Side-chain swaps in a nanobody against a PTS lactose/cellobiose transporter subunit IIA

The starting design was a 116-residue nanobody set against a helical surface of the PTS lactose/cellobiose transporter subunit IIA from Coriobacteriales. None of these binders was made or assayed, so all structures and binding outcomes are computed predictions.

Target sequence: MTQNEAQAISLEIIANAGDAFSNFYQAIHSAREGNFNEADRLVEEGKKALNEAHNAQTRMLTEEAQGKDVPVGIIVAHSQDHLMSAILFECVAKEFILLYREKFQTAENQVVSKEVTS

Starting nanobody: QVQLQESGGGLVQAGGSLRLSCAASGNISSIYFMGWYRQAPGKEREFVAGILSDITGYADSVKGRFTISRDNAKNTVYLQMNSLKPEDTAVYYCAANDASTGMNYWGQGTQVTVSS

In silico complex, binder last:
């Protein structure tokens, strides 16, 4: 694979990883407000973007696994940082959404308990 | 925050050309990547072109027809679209990636319509 091809794939990875990261970030904010349908939609959009970034990376990995040269430079390395950050952030975002769901469920249970005992 | 403003969309006949612009403002000190996505009706948003410093990349569907460029003095990225096809009809969105957070910022989009 040529240097220009590796650079182009790297830009595609950065773009899609950033899209994924932004969707996961917004999903946490929606969950904080109790908008769980919107949070779930945003997680799904983020997963689609992350899959696109992974597909782009797979084109490089496949060539390297076949014994072909894959040029390595700063932009290729930088793209991996963006991809790994988005992958990690998906996990973190899902945990925050669960935490917010539990928070809202606890508030509902307290309202129900107060009504029963009063 | 980062504000992105697209311009240059419109109606053009197949084989024609358009030039899109995207001006960035606000807290842009960590904005190194800028690019373009597009979304046709009923389709998912797709990557079109990106630029980081002087490095450019293109989706296969536009390679050789579209050129991305950047004017650092104006904090503006351009998409020169030549040999336009009806399949290029979409809303084109400018994107910028903040290197300090990994987040993308998006413009509101500009409509490009290519008539046969």
């Amino acid at each position: 694979m040529t240097q220009n091809e590796a650079q182009a794939i790297s830009l595609e990875i950065i773009a899609n990883a950033g899209d994924a990261f932004s969707n996961f970030y917004q999903a946490i904010h929606s969950a904080r407000e109790g908008n769980f349908n919107e949070a779930d939609r945003l997680v799904e959009e983020g997963k689609k973007a992350l899959n696109e970034a992974h597909n782009a990376q797979t084109r490089m990995l496949t060539e390297e696994a076949q014994g072909k040269d894959v040029p390595v430079g700063i932009i290729v390395a930088h793209s991996q940082d963006h991809l790994m950050s988005a992958i990690l952030f998906e996990c973190v975002a899902k945990e925050f959404i669960l935490l917010y769901r539990e928070k809202f469920q606890t508030a509902e249970n307290q309202v129900v308990s107060k009504e029963v005992t009063s | 925050q980062v504000q992105l403003q697209e311009s240059g969309g419109g109606l053009v006949q197949a084989g024609g050309s358009l030039r899109l612009s995207c001006a960035a403002s606000g807290n842009i000190s960590s904005i190194y990547f800028m690019g373009w996505y597009r979304q046709a009706p009923g389709k998912e948003r797709e990557f079109v072109a990106g630029i980081l410093s002087d490095i450019t990349g293109y989706a296969d569907s536009v390679k050789g027809r579209f050129t991305i460029s950047r004017d650092n003095a104006k904090n503006t990225v351009y998409l020169q679209m030549n040999s336009l096809k009806p399949e290029d009809t979409a809303v084109y969105y400018c994107a910028a990636n903040d290197a300090s957070t990994g987040m993308n910022y998006w413009g509101q989009g500009t409509q490009v319509t290519v008539s046969s």

Numbering runs sequentially along each chain, without an antibody scheme. The nanobody's Phe33 in CDR1 covered target Leu11, Ile14 and Ala15, while Leu52 and Ile55 in CDR2 reached target Leu11, Gln7 and Ile75. In CDR3, Met103 lay against target Phe21 and Tyr25, with Asn104 along the same helix. The framework took part too: Tyr37 hydrogen bonded to target Ala15 and Asn16, Phe47 and Trp106 rested on the helix, and Glu44 and Arg45 formed salt bridges with target Lys48 and Asp19.

The first variant changed Phe33 to Asn, replacing the ring over target Leu11, Ile14 and Ala15. This was predicted to destabilize the complex greatly, and no reliable binding pose emerged. A short amide probably could not cover that nonpolar patch, and burying it would cost it its hydrogen bonds to water.

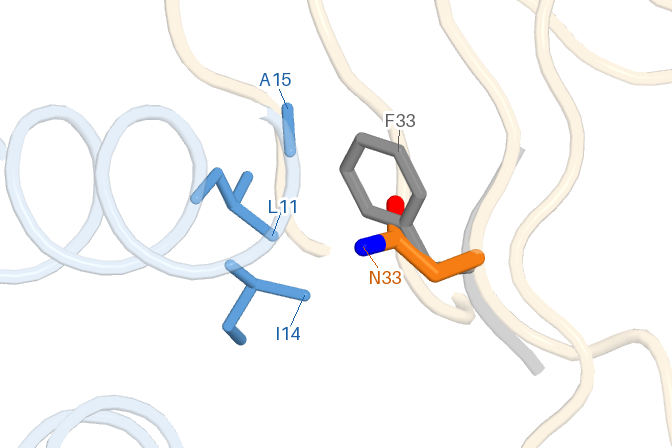
Phe33 to Asn beside target Leu11, Ile14 and Ala15, with the old side chain gray, the new one orange and target residues blue. Dashes in these pictures mark polar contacts in a single prediction; the description keeps to bonds found in a majority of the models.

Next, again from the start, came Ile55 to Leu with Thr56 to Ala. Ile55 had rested against target Gln7 and Ile75, and Thr56 had grazed target Leu11. The pair was predicted to destabilize the complex, and its placement was uncertain. Leucine is just as greasy as isoleucine but branches farther from the backbone, so shape may matter here, although the loss of threonine could equally be responsible.

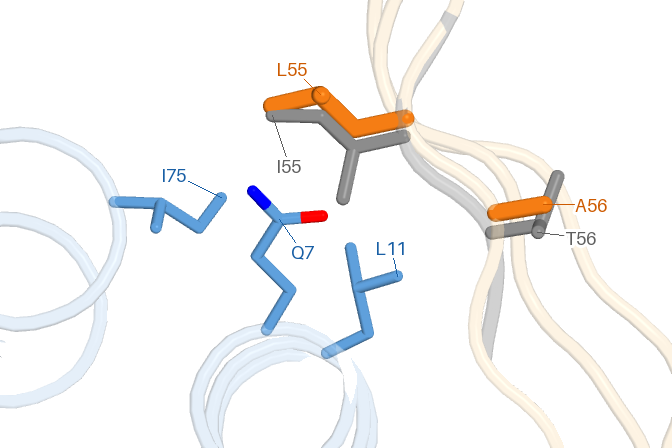
Ile55 to Leu and Thr56 to Ala, with target Gln7, Leu11 and Ile75.

Ile51 to Pro altered a CDR2 residue that only brushed target Leu11. The prediction was a severely destabilized complex, with no dependable pose. So small a contact hardly explains that. More likely proline, which restricts the backbone and lacks an amide hydrogen, distorted the strand leading into CDR2.

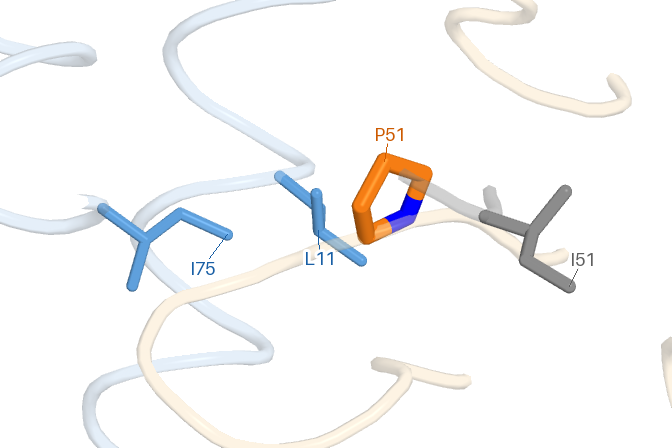
Ile51 to Pro, overlaid on the earlier design's pose, with target Leu11 and Ile75.

In CDR3, Thr101 to Asp put a charge on a residue that skimmed target Phe21. Predicted stability was essentially unchanged, so the start remained the running best. The aspartate made the same faint contact, and the nanobody's Leu52 picked up target Ile75. Position 101 probably faced enough solvent to tolerate a charge.

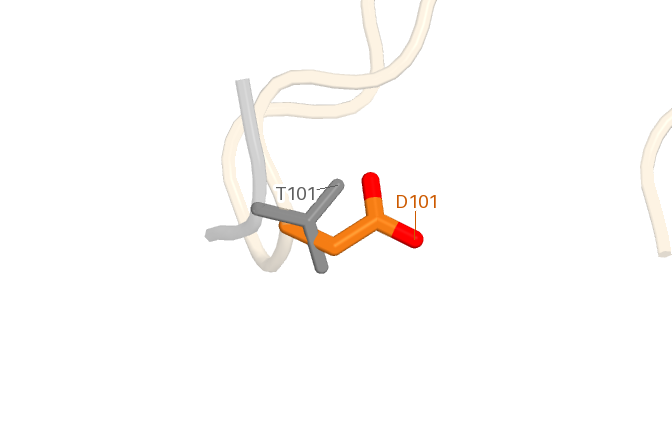
Thr101 to Asp, with no target residue near enough to be drawn.

Phe33 to Arg returned to the ring on target Leu11, Ile14 and Ala15. It was predicted to destabilize the complex sharply, and the nanobody could not be placed with confidence. Arginine has the length to reach the patch, but its charged tip would presumably find no partner among those hydrocarbon side chains.

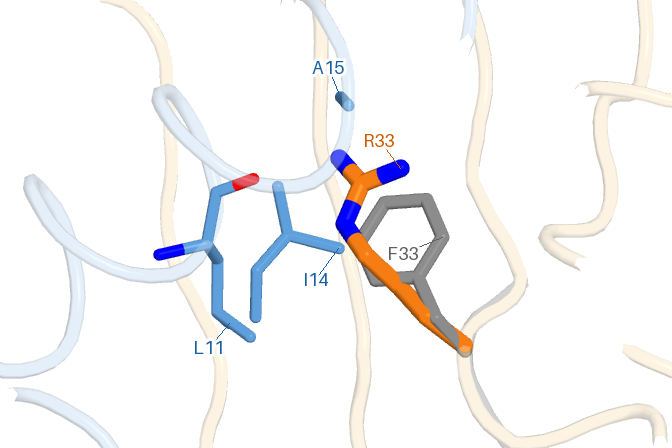
Phe33 to Arg, laid onto the earlier design's pose, with target Leu11, Ile14 and Ala15.

Tyr32 to Asp changed a CDR1 residue with no consistent target contact. This swap was predicted to stabilize the complex, and it became the running best. Asp32 hydrogen bonded to target His78, and the nanobody's Leu52 reached target Ile75. A carboxylate is a natural partner for histidine, though shedding an idle aromatic ring may also have helped.

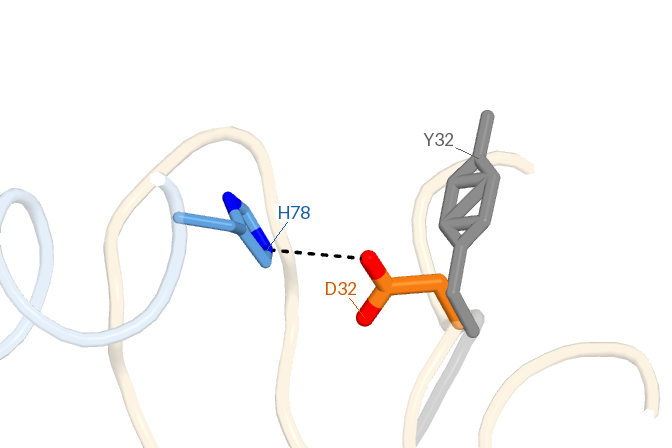
Tyr32 to Asp, with target His78.

On that Asp32 background, Ile51 to Thr revisited the light touch on target Leu11. The complex was predicted to be about as stable as before, and the swap was not kept. Threonine still brushed target Leu11, while the nanobody's Leu52 lost its contact there. Unlike proline, threonine retains both the branching and the ordinary backbone of isoleucine, which may be all this position needed.

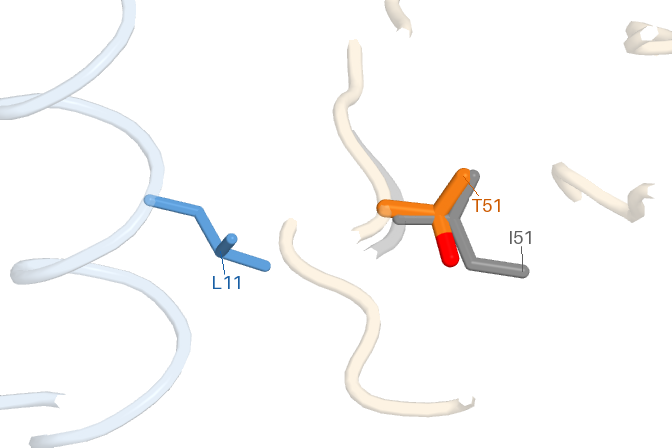
Ile51 to Thr, with target Leu11.

Ile55 to Ser was then paired with Thr56 to Ser. In the running best, Ile55 touched target Gln7, Leu11 and Ile75, and Thr56 lay at the edge of target Leu11. A large destabilization was predicted, with no trustworthy pose. Stripping away the nonpolar bulk of Ile55 is the likelier cause, but neither position was ever changed alone.

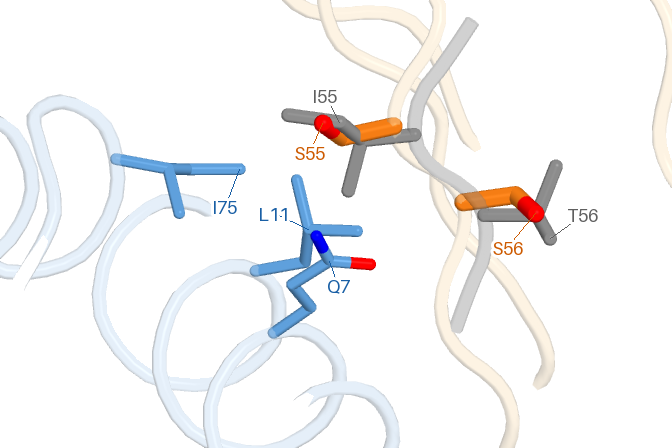
Ile55 to Ser and Thr56 to Ser, with target Gln7, Leu11 and Ile75.

Another variant combined Phe33 to Leu, over target Leu11, Ile14 and Ala15, with Gly57 to Glu, where the glycine just met target Ala8 and Leu11. Together they were predicted to destabilize the complex heavily, leaving the pose unresolved. Leucine may have covered too little of the patch, or glutamate may have crowded the helix; this variant could not separate the two.

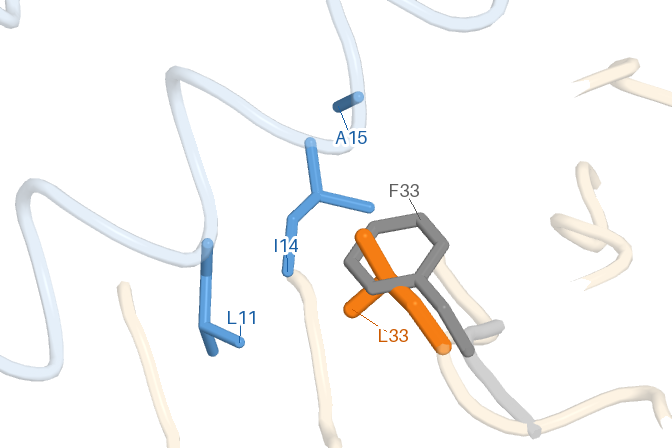
The Phe33 to Leu swap, with target Leu11, Ile14 and Ala15.

Asp32 to Glu lengthened the side chain that hydrogen bonded to target His78. It made no appreciable difference to predicted stability, and Asp32 stayed. The glutamate held no lasting target contact, so that hydrogen bond was apparently dispensable. The earlier gain may have owed more to negative charge or to removing the tyrosine.

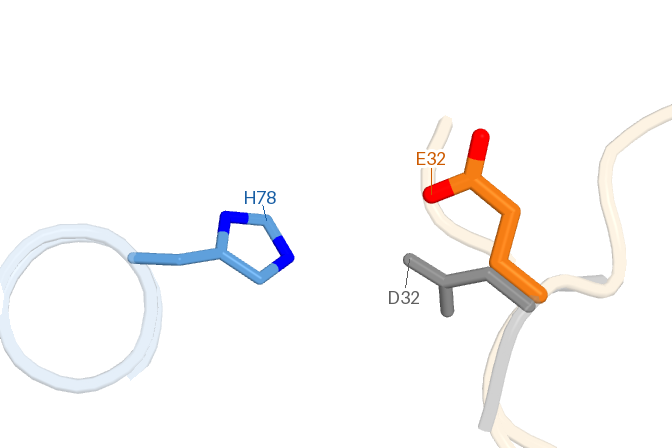
Asp32 to Glu, with target His78.

Tyr58 to Val arrived together with Gly102 to Trp. Tyr58 had grazed target Ala8, and Gly102 had lightly touched target Gly18, Phe21 and His82. The combination was predicted to stabilize the complex, and both swaps joined Asp32 in the running best. Trp102 lay against target Phe21, His82 and Ser85, while Val58 still only skimmed target Ala8. Elsewhere, the nanobody's Lys63 gained a salt bridge to target Glu5, and its Leu52 left target Leu11. Either added burial by the indole or a shift around Val58 could have produced the gain.

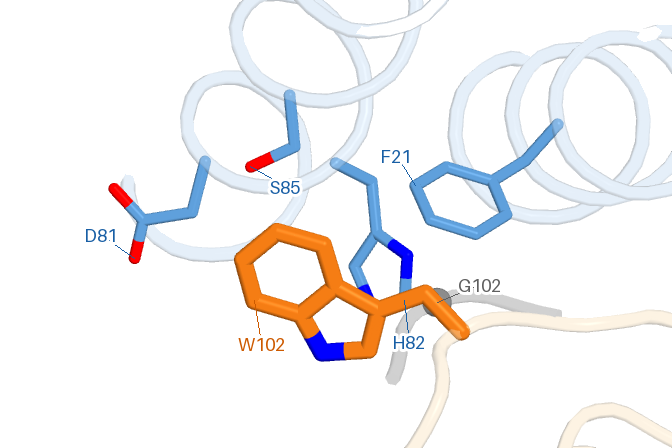
The Gly102 to Trp swap, with target Phe21, Asp81, His82 and Ser85.

Phe33 to Ile placed a branched hydrocarbon where the ring met target Leu11, Ile14 and Ala15. The complex was predicted to be far less stable. Ile33 kept target Leu11 and Ile14 but missed Ala15. The nanobody's Tyr37 lost hydrogen bonds to target Ala15 and Asn16, its Phe47 came off target Ala15, and its Asp60 ended up near the like-charged target Glu5. Hydrophobicity alone was seemingly insufficient, and the broad ring may have seated the neighbouring framework as well.

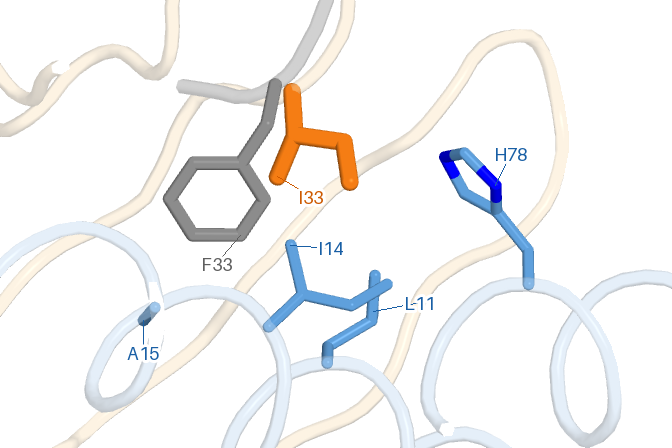
Phe33 to Ile, with target Leu11, Ile14, Ala15 and His78.

Gly57 to Ser added a small side chain where the nanobody just met target Ala8 and Leu11. This was predicted to destabilize the complex strongly. Ser57 touched both residues and hydrogen bonded to the backbone of target Ala8, but the bond from Tyr37 to the target Asn16 backbone and the salt bridge from Lys63 to target Glu5 disappeared. Even serine may have wedged the surfaces apart, or disturbed a backbone shape that suits glycine.

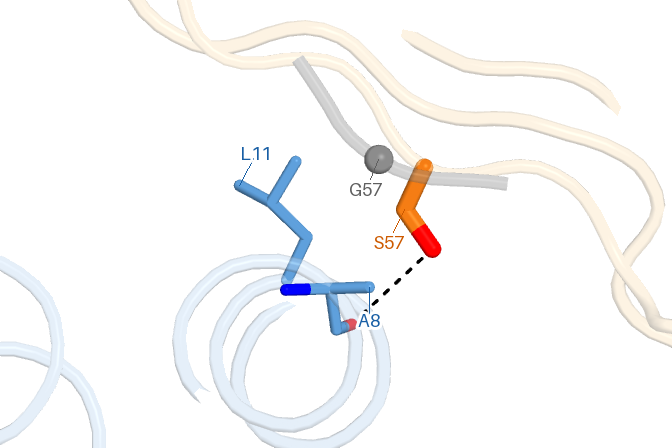
Gly57 to Ser, with target Ala8 and Leu11.

Asn104 to Ser shortened a CDR3 residue that hydrogen bonded to the backbone of target Ala15, lay against target Gly18 and Asp19, and bonded through its own backbone to target Ser22. The swap was predicted to stabilize the complex and was carried into the running best. Ser104 kept the Ser22 bond and hydrogen bonded to the backbone of target Gly18 and Asp19. The nanobody's Asn97 also gained a bond to the backbone of target Ile14, and its Leu52 contacted that residue. Target Gly18 leaves the helix backbone exposed, and a shorter side chain plausibly let CDR3 settle closer.

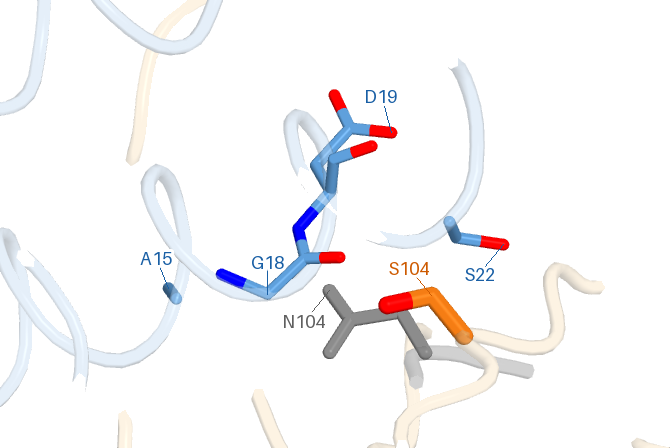
Asn104 to Ser, with target Ala15, Gly18, Asp19 and Ser22.

Gly57 to Tyr brought a large ring to the glancing contact with target Ala8 and Leu11. A much less stable complex was predicted. Tyr57 pressed against target Ala8, Leu11 and Glu12, but the same Tyr37 and Lys63 interactions vanished as with serine, along with the contact between Leu52 and target Ile14. Similar losses from small and large side chains suggest that there was little room here.

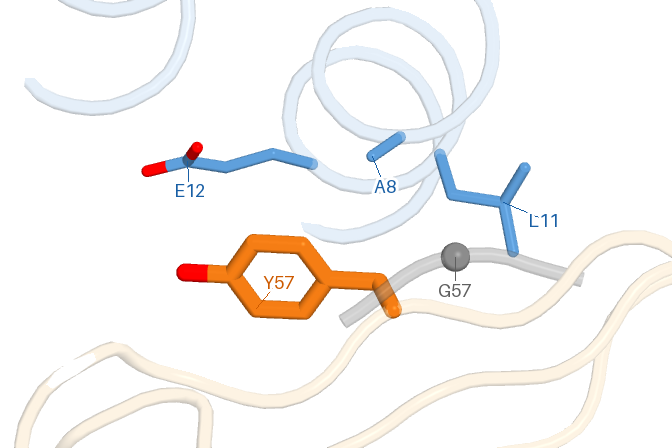
Gly57 to Tyr, with target Ala8, Leu11 and Glu12.

Trp102 to Gly removed the indole, which by then rested only on target Phe21. Predicted stability hardly moved, and the running best kept Trp102. The glycine merely skirted target Gly18, Phe21 and Ser22. With Ser104 present, tryptophan thus seemed to add little. Val58 may have supplied the earlier gain, though it was never introduced alone.

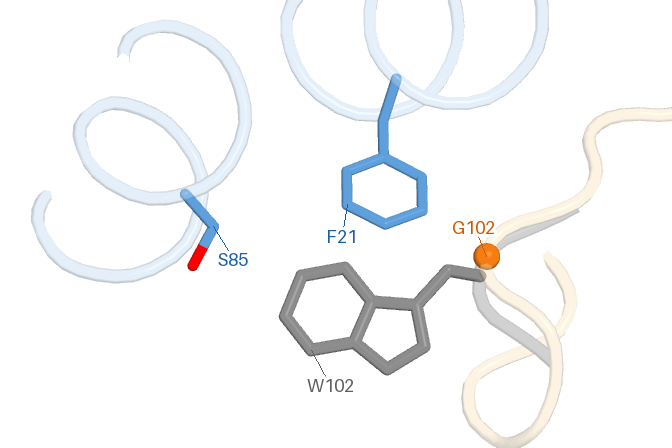
Trp102 to Gly, with target Phe21 and Ser85.

Leu52 to Ile rearranged a side chain lying against target Ile14 and Ile75. It was predicted to leave the complex about equally stable and was not adopted. Ile52 touched target Leu11 and Ile14 instead, apparently trading one nonpolar contact for a comparable one.

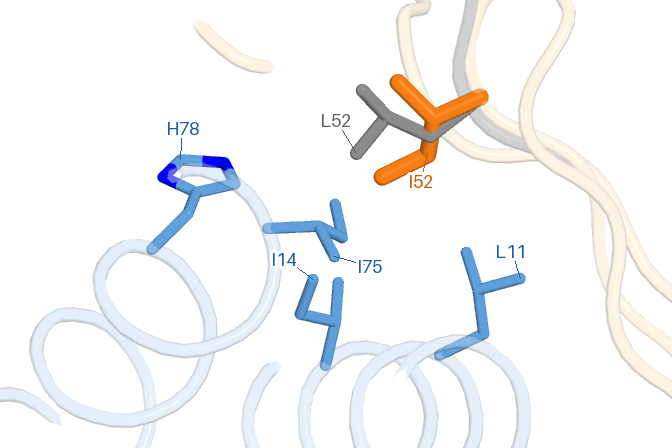
Leu52 to Ile, with target Leu11, Ile14, Ile75 and His78.

The overall best carried Tyr32 to Asp, Tyr58 to Val, Gly102 to Trp and Asn104 to Ser. It had a confidently modelled interface and was predicted to form a far more stable complex than the start.

Final nanobody: QVQLQESGGGLVQAGGSLRLSCAASGNISSIDFMGWYRQAPGKEREFVAGILSDITGVADSVKGRFTISRDNAKNTVYLQMNSLKPEDTAVYYCAANDASTWMSYWGQGTQVTVSS

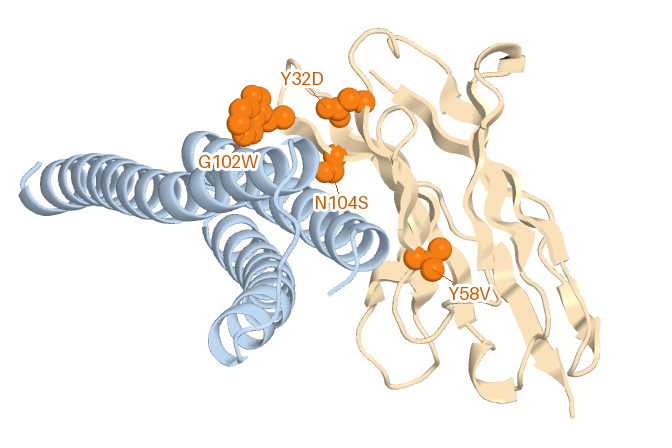
The whole final complex, with the target pale blue, the nanobody pale orange and side chains that differ from the start as orange spheres.

For this target, the predictions favored a close fit along the helix bearing its Leu11, Ile14, Ala15 and Gly18. On the binder, that meant the ring of Phe33 over the nonpolar patch, glycine at 57, and a small serine at 104 bonding to the target backbone. They also favored keeping Ile55 and Thr56 together, with leucine or isoleucine at 52 and either acid at 32. Tyr37, Phe47, Trp106, Met103 and the salt bridges from Glu44, Arg45 and Lys63 completed the modelled interface, though none was varied. Positions 101 and 102 appeared forgiving. The changes to avoid were polar, charged or smaller aliphatic residues at 33, proline at 51, and added bulk at 57, where new local contacts came at the expense of others across the interface.